# Fitting a nanobody to a bacterial DUF4258 protein

A leucine on one of the target's strands sat at the heart of the binding site, touched by both CDR1 and CDR3 of the starting nanobody. The target was a bacterial DUF4258 domain-containing protein, and much of the site around that leucine was made of loops.

Target sequence: MFDINKLNSDLWLALDNNKDFFKQELYRELCEEHILYGIQVKELARREDRDDVLFLLLDSSNRYAVVHLTWTGKEEKNSYFPATRLYSNFTDVINANNY

Starting nanobody: QVQLQESGGGLVAAGGSLRLSCAASGNIKSPFLMGWYRQAPGKERELVASILYGGYTYYADSVKGRFTISRDNAKNTVYLAMASLKPEDTAVYYCAALVVRPGSVVIGGRGSFNYWGQGTQVTVSS

A model of the two together, with the target as the first chain:
Amino acid sequence: MFDINKLNSDLWLALDNNKDFFKQELYRELCEEHILYGIQVKELARREDRDDVLFLLLDSSNRYAVVHLTWTGKEEKNSYFPATRLYSNFTDVINANNY
Amino acid sequence: QVQLQESGGGLVAAGGSLRLSCAASGNIKSPFLMGWYRQAPGKERELVASILYGGYTYYADSVKGRFTISRDNAKNTVYLAMASLKPEDTAVYYCAALVVRPGSVVIGGRGSFNYWGQGTQVTVSS
């Protein structure tokens, strides 16, 4: 379960998960071939030293994505962008992303 | 260890139908993405269809309108209903899955499968 207090506070800032600023940029960037296309998400936290945003996938799987947004504001031509790392649970997010 | 087992292949006349099944086994969370590839003799393997955990689907243009992919997340099973079969559909069909492992990195794209079945032969006679 997401808990901002388990993320390194020098790196990660919690987002207002009732807002949609970062998820709307994600949706603008996704092409049809992208692994996240068609999935509703909830923005949870962002990392200021990179353009990385942590999302919860709202597909009932309780999975997380760390997405390196490109901030182009438009659909990417290559389905490798925005670069996406998937995690089965929040513990795996912590283990990979607190450095 | 994740294992994928296909079933439902066989011989069918042109215009006929078949339904493929593939179950993923192992002590795993249900795969994030499941799909089907096929490989005809002398050709490269191609992605036929895929389906996300949440139900979003992809189809190759060559099969749109004729094939339907579905999944049962509780059974870790994906299905491919094939209708209006043509001789060109003759191939070995491979089940594929993306299982998100601890510490794994998945670069975007719906070709990001990490587990494969042994394949099942589908032969469509003219």
């Amino acid at each position: 379960m997401f808990d901002i207090n388990k993320l390194n506070s020098d790196l990660w800032l919690a987002l207002d998960n009732n807002k949609d600023f970062f998820k709307q940029e994600l949706y603008r960037e996704l092409c049809e071939e992208h692994i996240l296309y068609g999935i509703q998400v909830k923005e949870l936290a962002r990392r200021e030293d990179r353009d990385d945003v942590l999302f919860l996938l709202l597909d009932s799987s309780n999975r997380y994505a760390v997405v390196h947004l490109t901030w182009t504001g438009k659909e990417e031509k290559n389905s490798y962008f925005p670069a996406t790392r998937l995690y089965s649970n929040f513990t795996d997010v912590i283990n990979a992303n607190n450095y | 260890q994740v294992q994928l087992q296909e079933s439902g292949g066989g011989l069918v006349a042109a215009g006929g139908s078949l339904r493929l099944s593939c179950a993923a086994s192992g002590n795993i969370k249900s795969p994030f993405l499941m799909g089907w590839y096929r490989q005809a003799p002398g050709k490269e393997r191609e992605l036929v269809a895929s389906i996300l955990y949440g139900g979003y689907t992809y189809y190759a243009d060559s099969v749109k309108g004729r094939f339907t992919i579905s999944r049962d997340n509780a059974k870790n099973t994906v299905y491919l209903a094939m209708a209006s079969l043509k001789p060109e559909d003759t191939a070995v069909y491979y089940c594929a899955a993306l299982v998100v492992r601890p510490g794994s990195v998945v670069i975007g794209g719906r070709g990001s499968f990490n587990y494969w079945g042994q394949g099942t032969q589908v032969t469509v006679s003219s």

All structures and binding outcomes here were computed, and none was measured. Each variant was compared with the parent, meaning the best design up to that point. Mutations always refer to the nanobody, and numbering runs sequentially along each chain rather than following an antibody scheme.

## p.Phe32Asp

Aspartate replaced Phe32 in CDR1, whose ring nestled among the target's Ile35, Ile39, Leu57, Arg63 and Leu86. The variant was predicted to bind far worse. No reliable complex emerged, probably because burying a charge in this largely hydrophobic patch was costly.

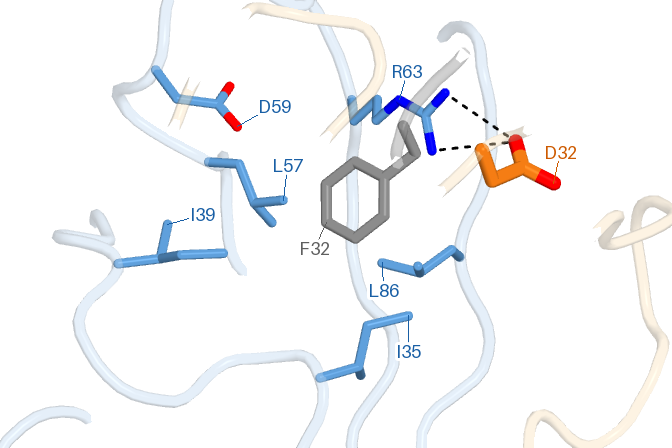
Close-up of p.Phe32Asp, with the old side chain gray, the new one orange and target residues including Ile35, Arg63 and Leu86 blue. These views use one predicted model apiece and draw its polar contacts as dashes; the text follows the consensus of the predictions, so the two can differ.

## p.Pro102Ser

Pro102 in CDR3, which only grazed the target's Asp92, became serine. Predicted binding was sharply reduced, and the nanobody's placement became uncertain. So faint a contact did not explain this, though proline's rigidity may have shaped the loop.

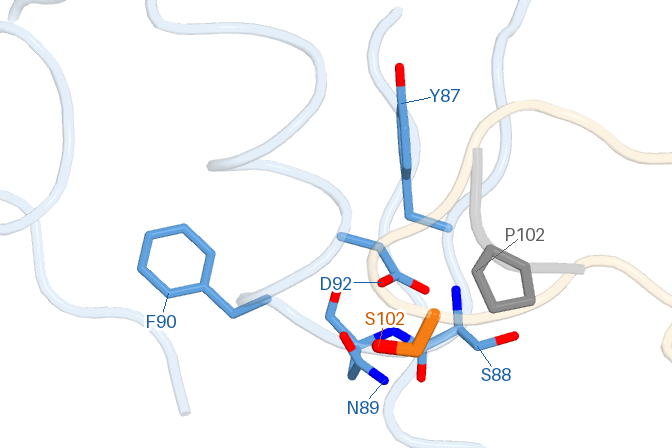
The p.Pro102Ser variant overlaid on the parent's pose, near target Tyr87, Ser88 and Asp92.

## p.Leu33Thr

Threonine replaced Leu33, a CDR1 residue lightly touching the target's Ile35. This was predicted to be very harmful and left no dependable binding geometry. A shorter, more polar side chain may have covered Ile35 poorly.

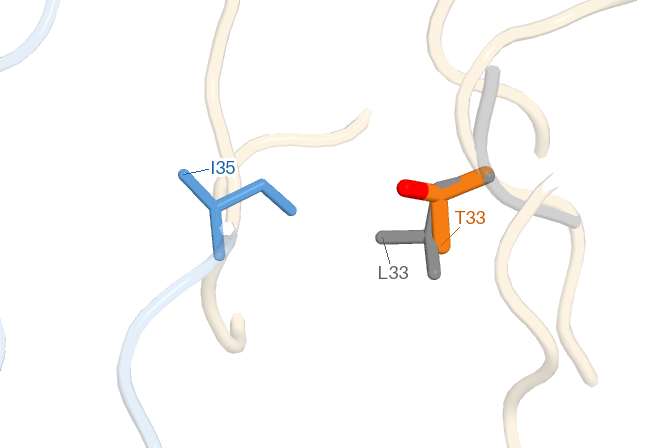
The p.Leu33Thr variant on the parent's pose, beside target Ile35.

## p.Arg110Asn

Asparagine replaced Arg110 in CDR3. The arginine had hydrogen-bonded to the target's Glu32 backbone and lain against Glu33, sharing a salt bridge and a backbone hydrogen bond with it. The modelled interaction got much weaker, with no trustworthy pose. Asparagine probably lacked the necessary reach and charge.

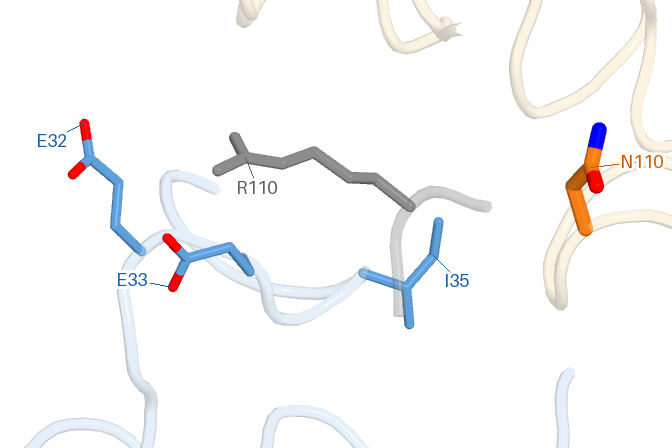
The p.Arg110Asn variant on the parent's pose, with target Glu32, Glu33 and Ile35.

## p.Ser30Phe

Ser30 in CDR1, whose backbone hydrogen-bonded to the target's Arg63, became phenylalanine. The variant was expected to be a far weaker binder and could not be placed reliably. The ring may have crowded the close approach that bond required.

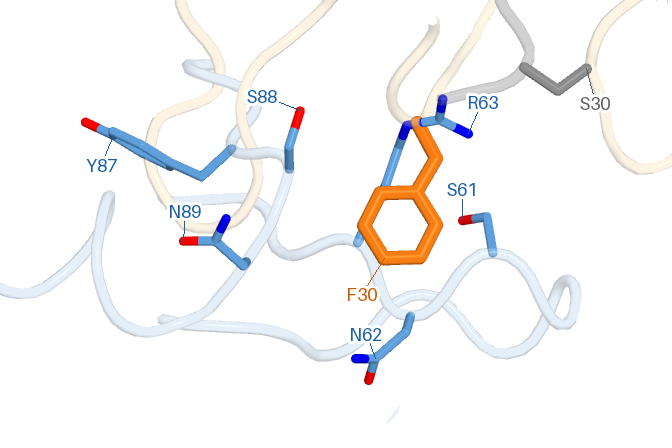
The p.Ser30Phe variant on the parent's pose, near target Ser61, Arg63 and Ser88.

## p.Leu98Arg

Arginine replaced Leu98 in CDR3, which brushed the target's Ile35 and Leu86. Predicted binding was greatly reduced. The complex was left uncertain, plausibly because a long, charged side chain suited those nonpolar neighbours poorly.

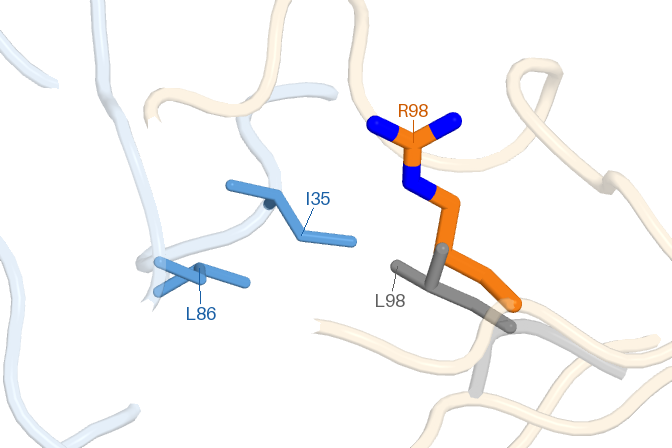
The p.Leu98Arg variant on the parent's pose, beside target Ile35 and Leu86.

## p.Ile107Trp

Ile107 in CDR3, resting against the target's Tyr80, became tryptophan. The variant was predicted to bind worse. Tryptophan kept the Tyr80 contact and also reached the target's Ala83, so lost packing was not the explanation. Its bulk may have hindered the loop from settling.

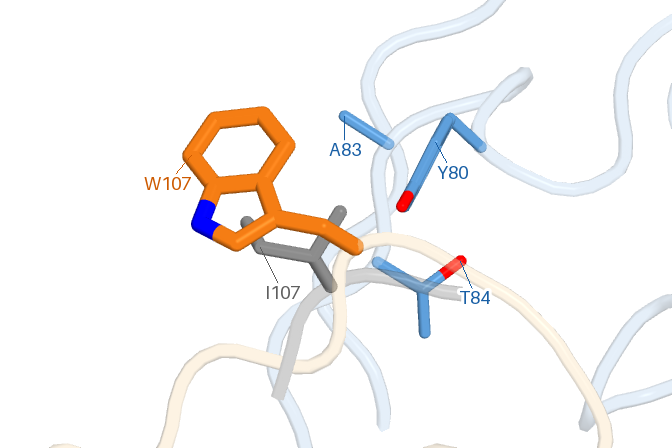
Close-up of p.Ile107Trp with target Tyr80, Ala83 and Thr84.

## p.Val106His

Histidine replaced Val106 in CDR3, which leaned on the target's Leu86. The mutation was predicted to be strongly harmful, and no convincing pose remained. A larger, polar ring was probably a poor partner for leucine.

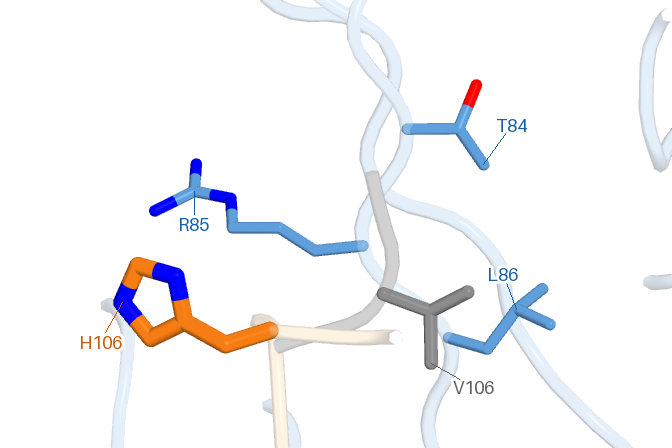
The p.Val106His variant on the parent's pose, along target Thr84, Arg85 and Leu86.

## p.Ser30Trp

Ser30, with its backbone bond to the target's Arg63, was changed to tryptophan. The modelled interaction got far weaker and had no clear geometry. As with phenylalanine, the likely problem was too little room for a ring.

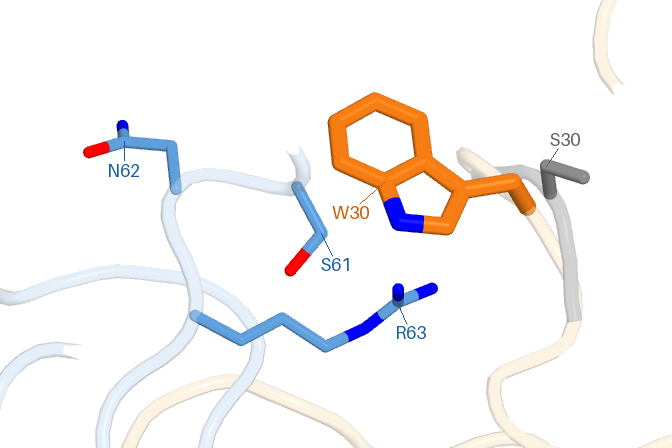
The p.Ser30Trp variant on the parent's pose, near target Ser61, Asn62 and Arg63.

## p.Val100Ala

Alanine replaced Val100 in CDR3, which lay against the target's Leu86 and Tyr87 and hydrogen-bonded through its backbone to Ser88. The variant was predicted to bind much worse, and its placement was unreliable. Trimming the side chain probably removed packing that supported the hydrogen bond.

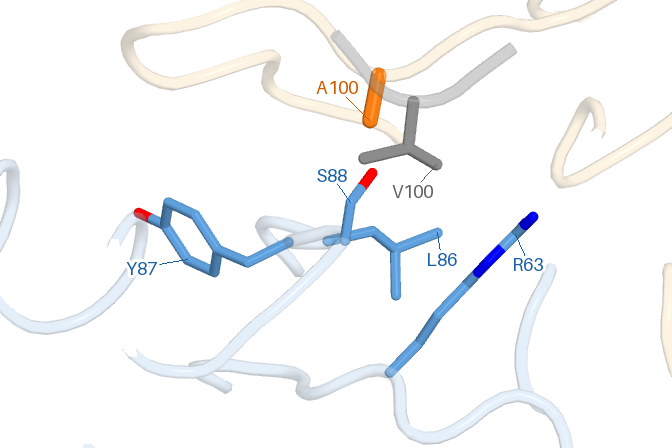
Close-up of p.Val100Ala with target Leu86, Tyr87 and Ser88.

## p.Tyr56Ile

Tyr56 in CDR2, lying across the target's Tyr37 and Gly38, became isoleucine. Predicted binding was improved. Ile56 touched Gly38 and Ile39 on the target, while the nanobody's Arg110 gained a hydrogen bond to the target's His34 backbone. A compact aliphatic side chain may have fitted this loop more closely. This variant became the parent.

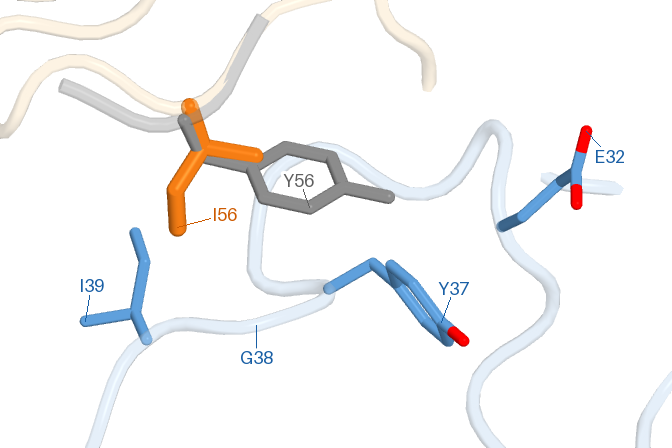
Close-up of p.Tyr56Ile with target Tyr37, Gly38 and Ile39.

## p.Gly108Val

Valine replaced Gly108 in CDR3, which skimmed the target's Ile35 and Ser79. This was predicted to be very harmful, leaving no credible complex. The loop probably needed glycine's small size or its unusual freedom of backbone angles.

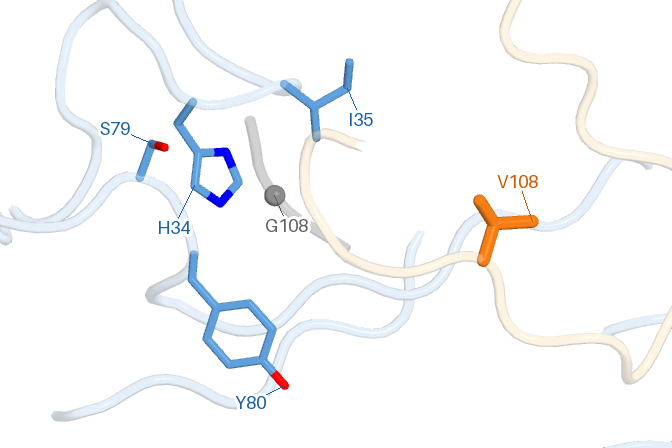
The p.Gly108Val variant on the parent's pose, near target Ile35 and Ser79.

## p.Leu33Phe

Leu33, still in light contact with the target's Ile35, became phenylalanine. The variant was expected to be a much weaker binder and had no dependable pose. Together with the threonine result, this suggested that leucine's size and shape mattered more than its slight contact implied.

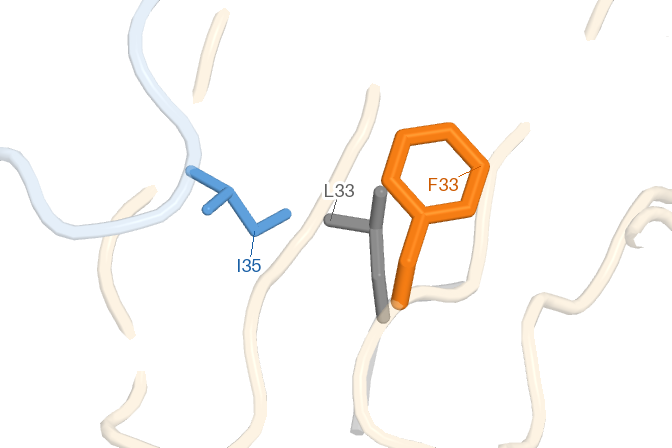
The p.Leu33Phe variant on the parent's pose, beside target Ile35.

## p.Phe32Val

Valine replaced Phe32 amid the target's Ile35, Ile39, Leu57, Arg63 and Leu86. Predicted binding was greatly reduced.

Valine no longer reached Ile39 or Leu57. Elsewhere in the nanobody, Leu98 gained packing against target Ile35, but Ile56 lost target Ile39, and Arg110 lost its bonds to the target backbone at His34 and Tyr37. Like aspartate, valine was probably too small to fill the space, even though it was hydrophobic.

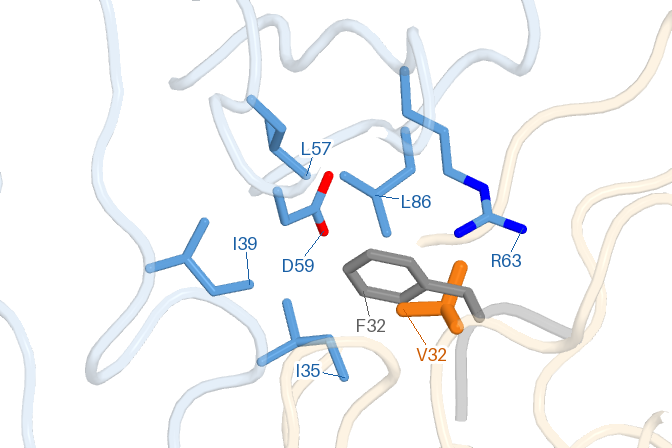
Close-up of p.Phe32Val with target Ile35, Ile39, Leu57, Arg63 and Leu86.

## p.Arg110Tyr

Tyrosine replaced Arg110, which in this parent lay against the target's Glu33 and Ile35 and hydrogen-bonded to the backbone of Glu33, His34 and Tyr37. The modelled interaction got much weaker, with no reliable arrangement. It seemed that neither tyrosine nor asparagine could mimic arginine's long, flexible chain tipped with hydrogen-bond donors.

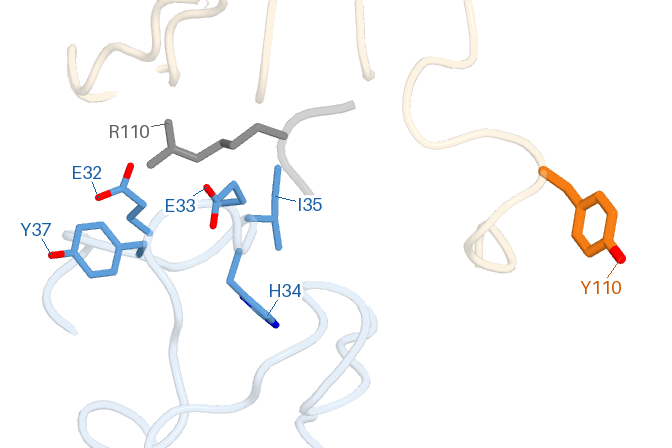
The p.Arg110Tyr variant on the parent's pose, with target Glu33, His34, Ile35 and Tyr37.

## p.Ser104Gly

Ser104 in CDR3, just grazing the target's Leu86, became glycine. The mutation was predicted to be helpful.

The Gly104 backbone hydrogen-bonded to target Arg85, and neighbouring Val105 traded packing against Arg85 for a backbone-to-backbone bond with Leu86. The nanobody's Tyr53 and Ile107 gained contacts with target Ser60 and Ile35 respectively, while Phe32 and Ile56 lost touch with target Ile39. Glycine's flexibility probably let CDR3 align with the target strand. The new parent carried p.Tyr56Ile + p.Ser104Gly.

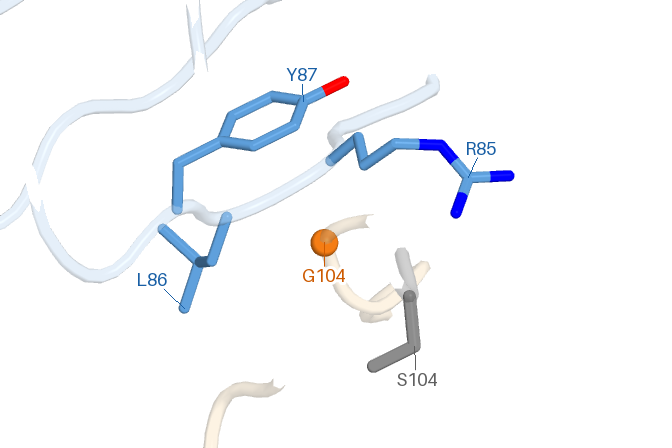
Close-up of p.Ser104Gly with target Arg85, Leu86 and Tyr87.

## p.Ile107Val

Valine replaced Ile107, which by now touched the target's Ile35, Leu36, Thr84 and Leu86 and shared a backbone hydrogen bond with Thr84. The variant was predicted to bind better.

Val107 kept all of these except Leu36, and the nanobody's Arg110 picked up a bond to the target's His34 backbone, as it had in an earlier design. Given the tryptophan result, a smaller branched side chain may have let the loop sit more snugly. The mutation was kept.

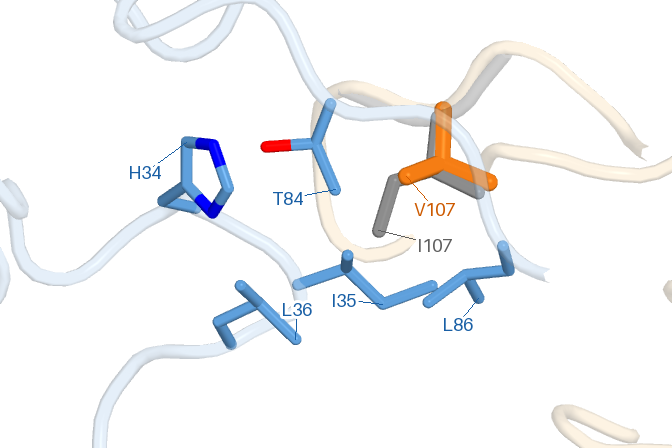
Close-up of p.Ile107Val with target Ile35, Leu36, Thr84 and Leu86.

## p.Tyr56Ile + p.Ser104Gly + p.Ile107Val

The best design combined these mutations. It was predicted to bind far better than the starting nanobody, and its interface was modelled with confidence.

Final sequence: QVQLQESGGGLVAAGGSLRLSCAASGNIKSPFLMGWYRQAPGKERELVASILYGGITYYADSVKGRFTISRDNAKNTVYLAMASLKPEDTAVYYCAALVVRPGGVVVGGRGSFNYWGQGTQVTVSS

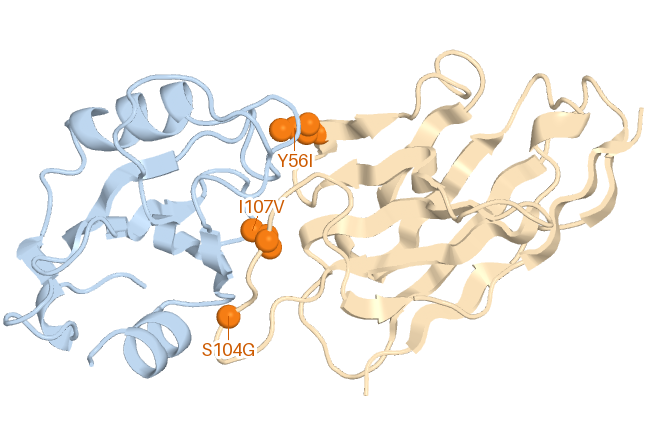
The whole final complex, with the target pale blue, the nanobody pale orange and the changes p.Tyr56Ile + p.Ser104Gly + p.Ile107Val as orange spheres.

## What this target wanted

The predictions favored hydrophobic cover for the target's Ile35 and Leu86. The nanobody's large aromatic Phe32 and compact Val107 touched both, with aliphatic support from Leu33, Leu52 and Val100. Leucine at nanobody position 98, valine at 106 and isoleucine at 56 were also preferred to the alternatives tried.

Around that patch, the models favored hydrogen bonds involving the backbone. The nanobody's Gly104, Val105 and Val107 bonded along the target strand from Thr84 to Leu86, and Gly108 bonded to target Ile35. Long, basic nanobody side chains reached the target backbone, Lys29 at Ser61 and Ser88, and Arg110 at His34 and Tyr37. A small Ser30 suited the approach to target Arg63.

The predictions argued against putting charge into the hydrophobic patch, placing rings at nanobody positions 30, 33, 106, 107 or 110, shrinking Phe32, Leu33, Val100 or Arg110, and giving up the likely loop-shaping residues Pro102 and Gly108.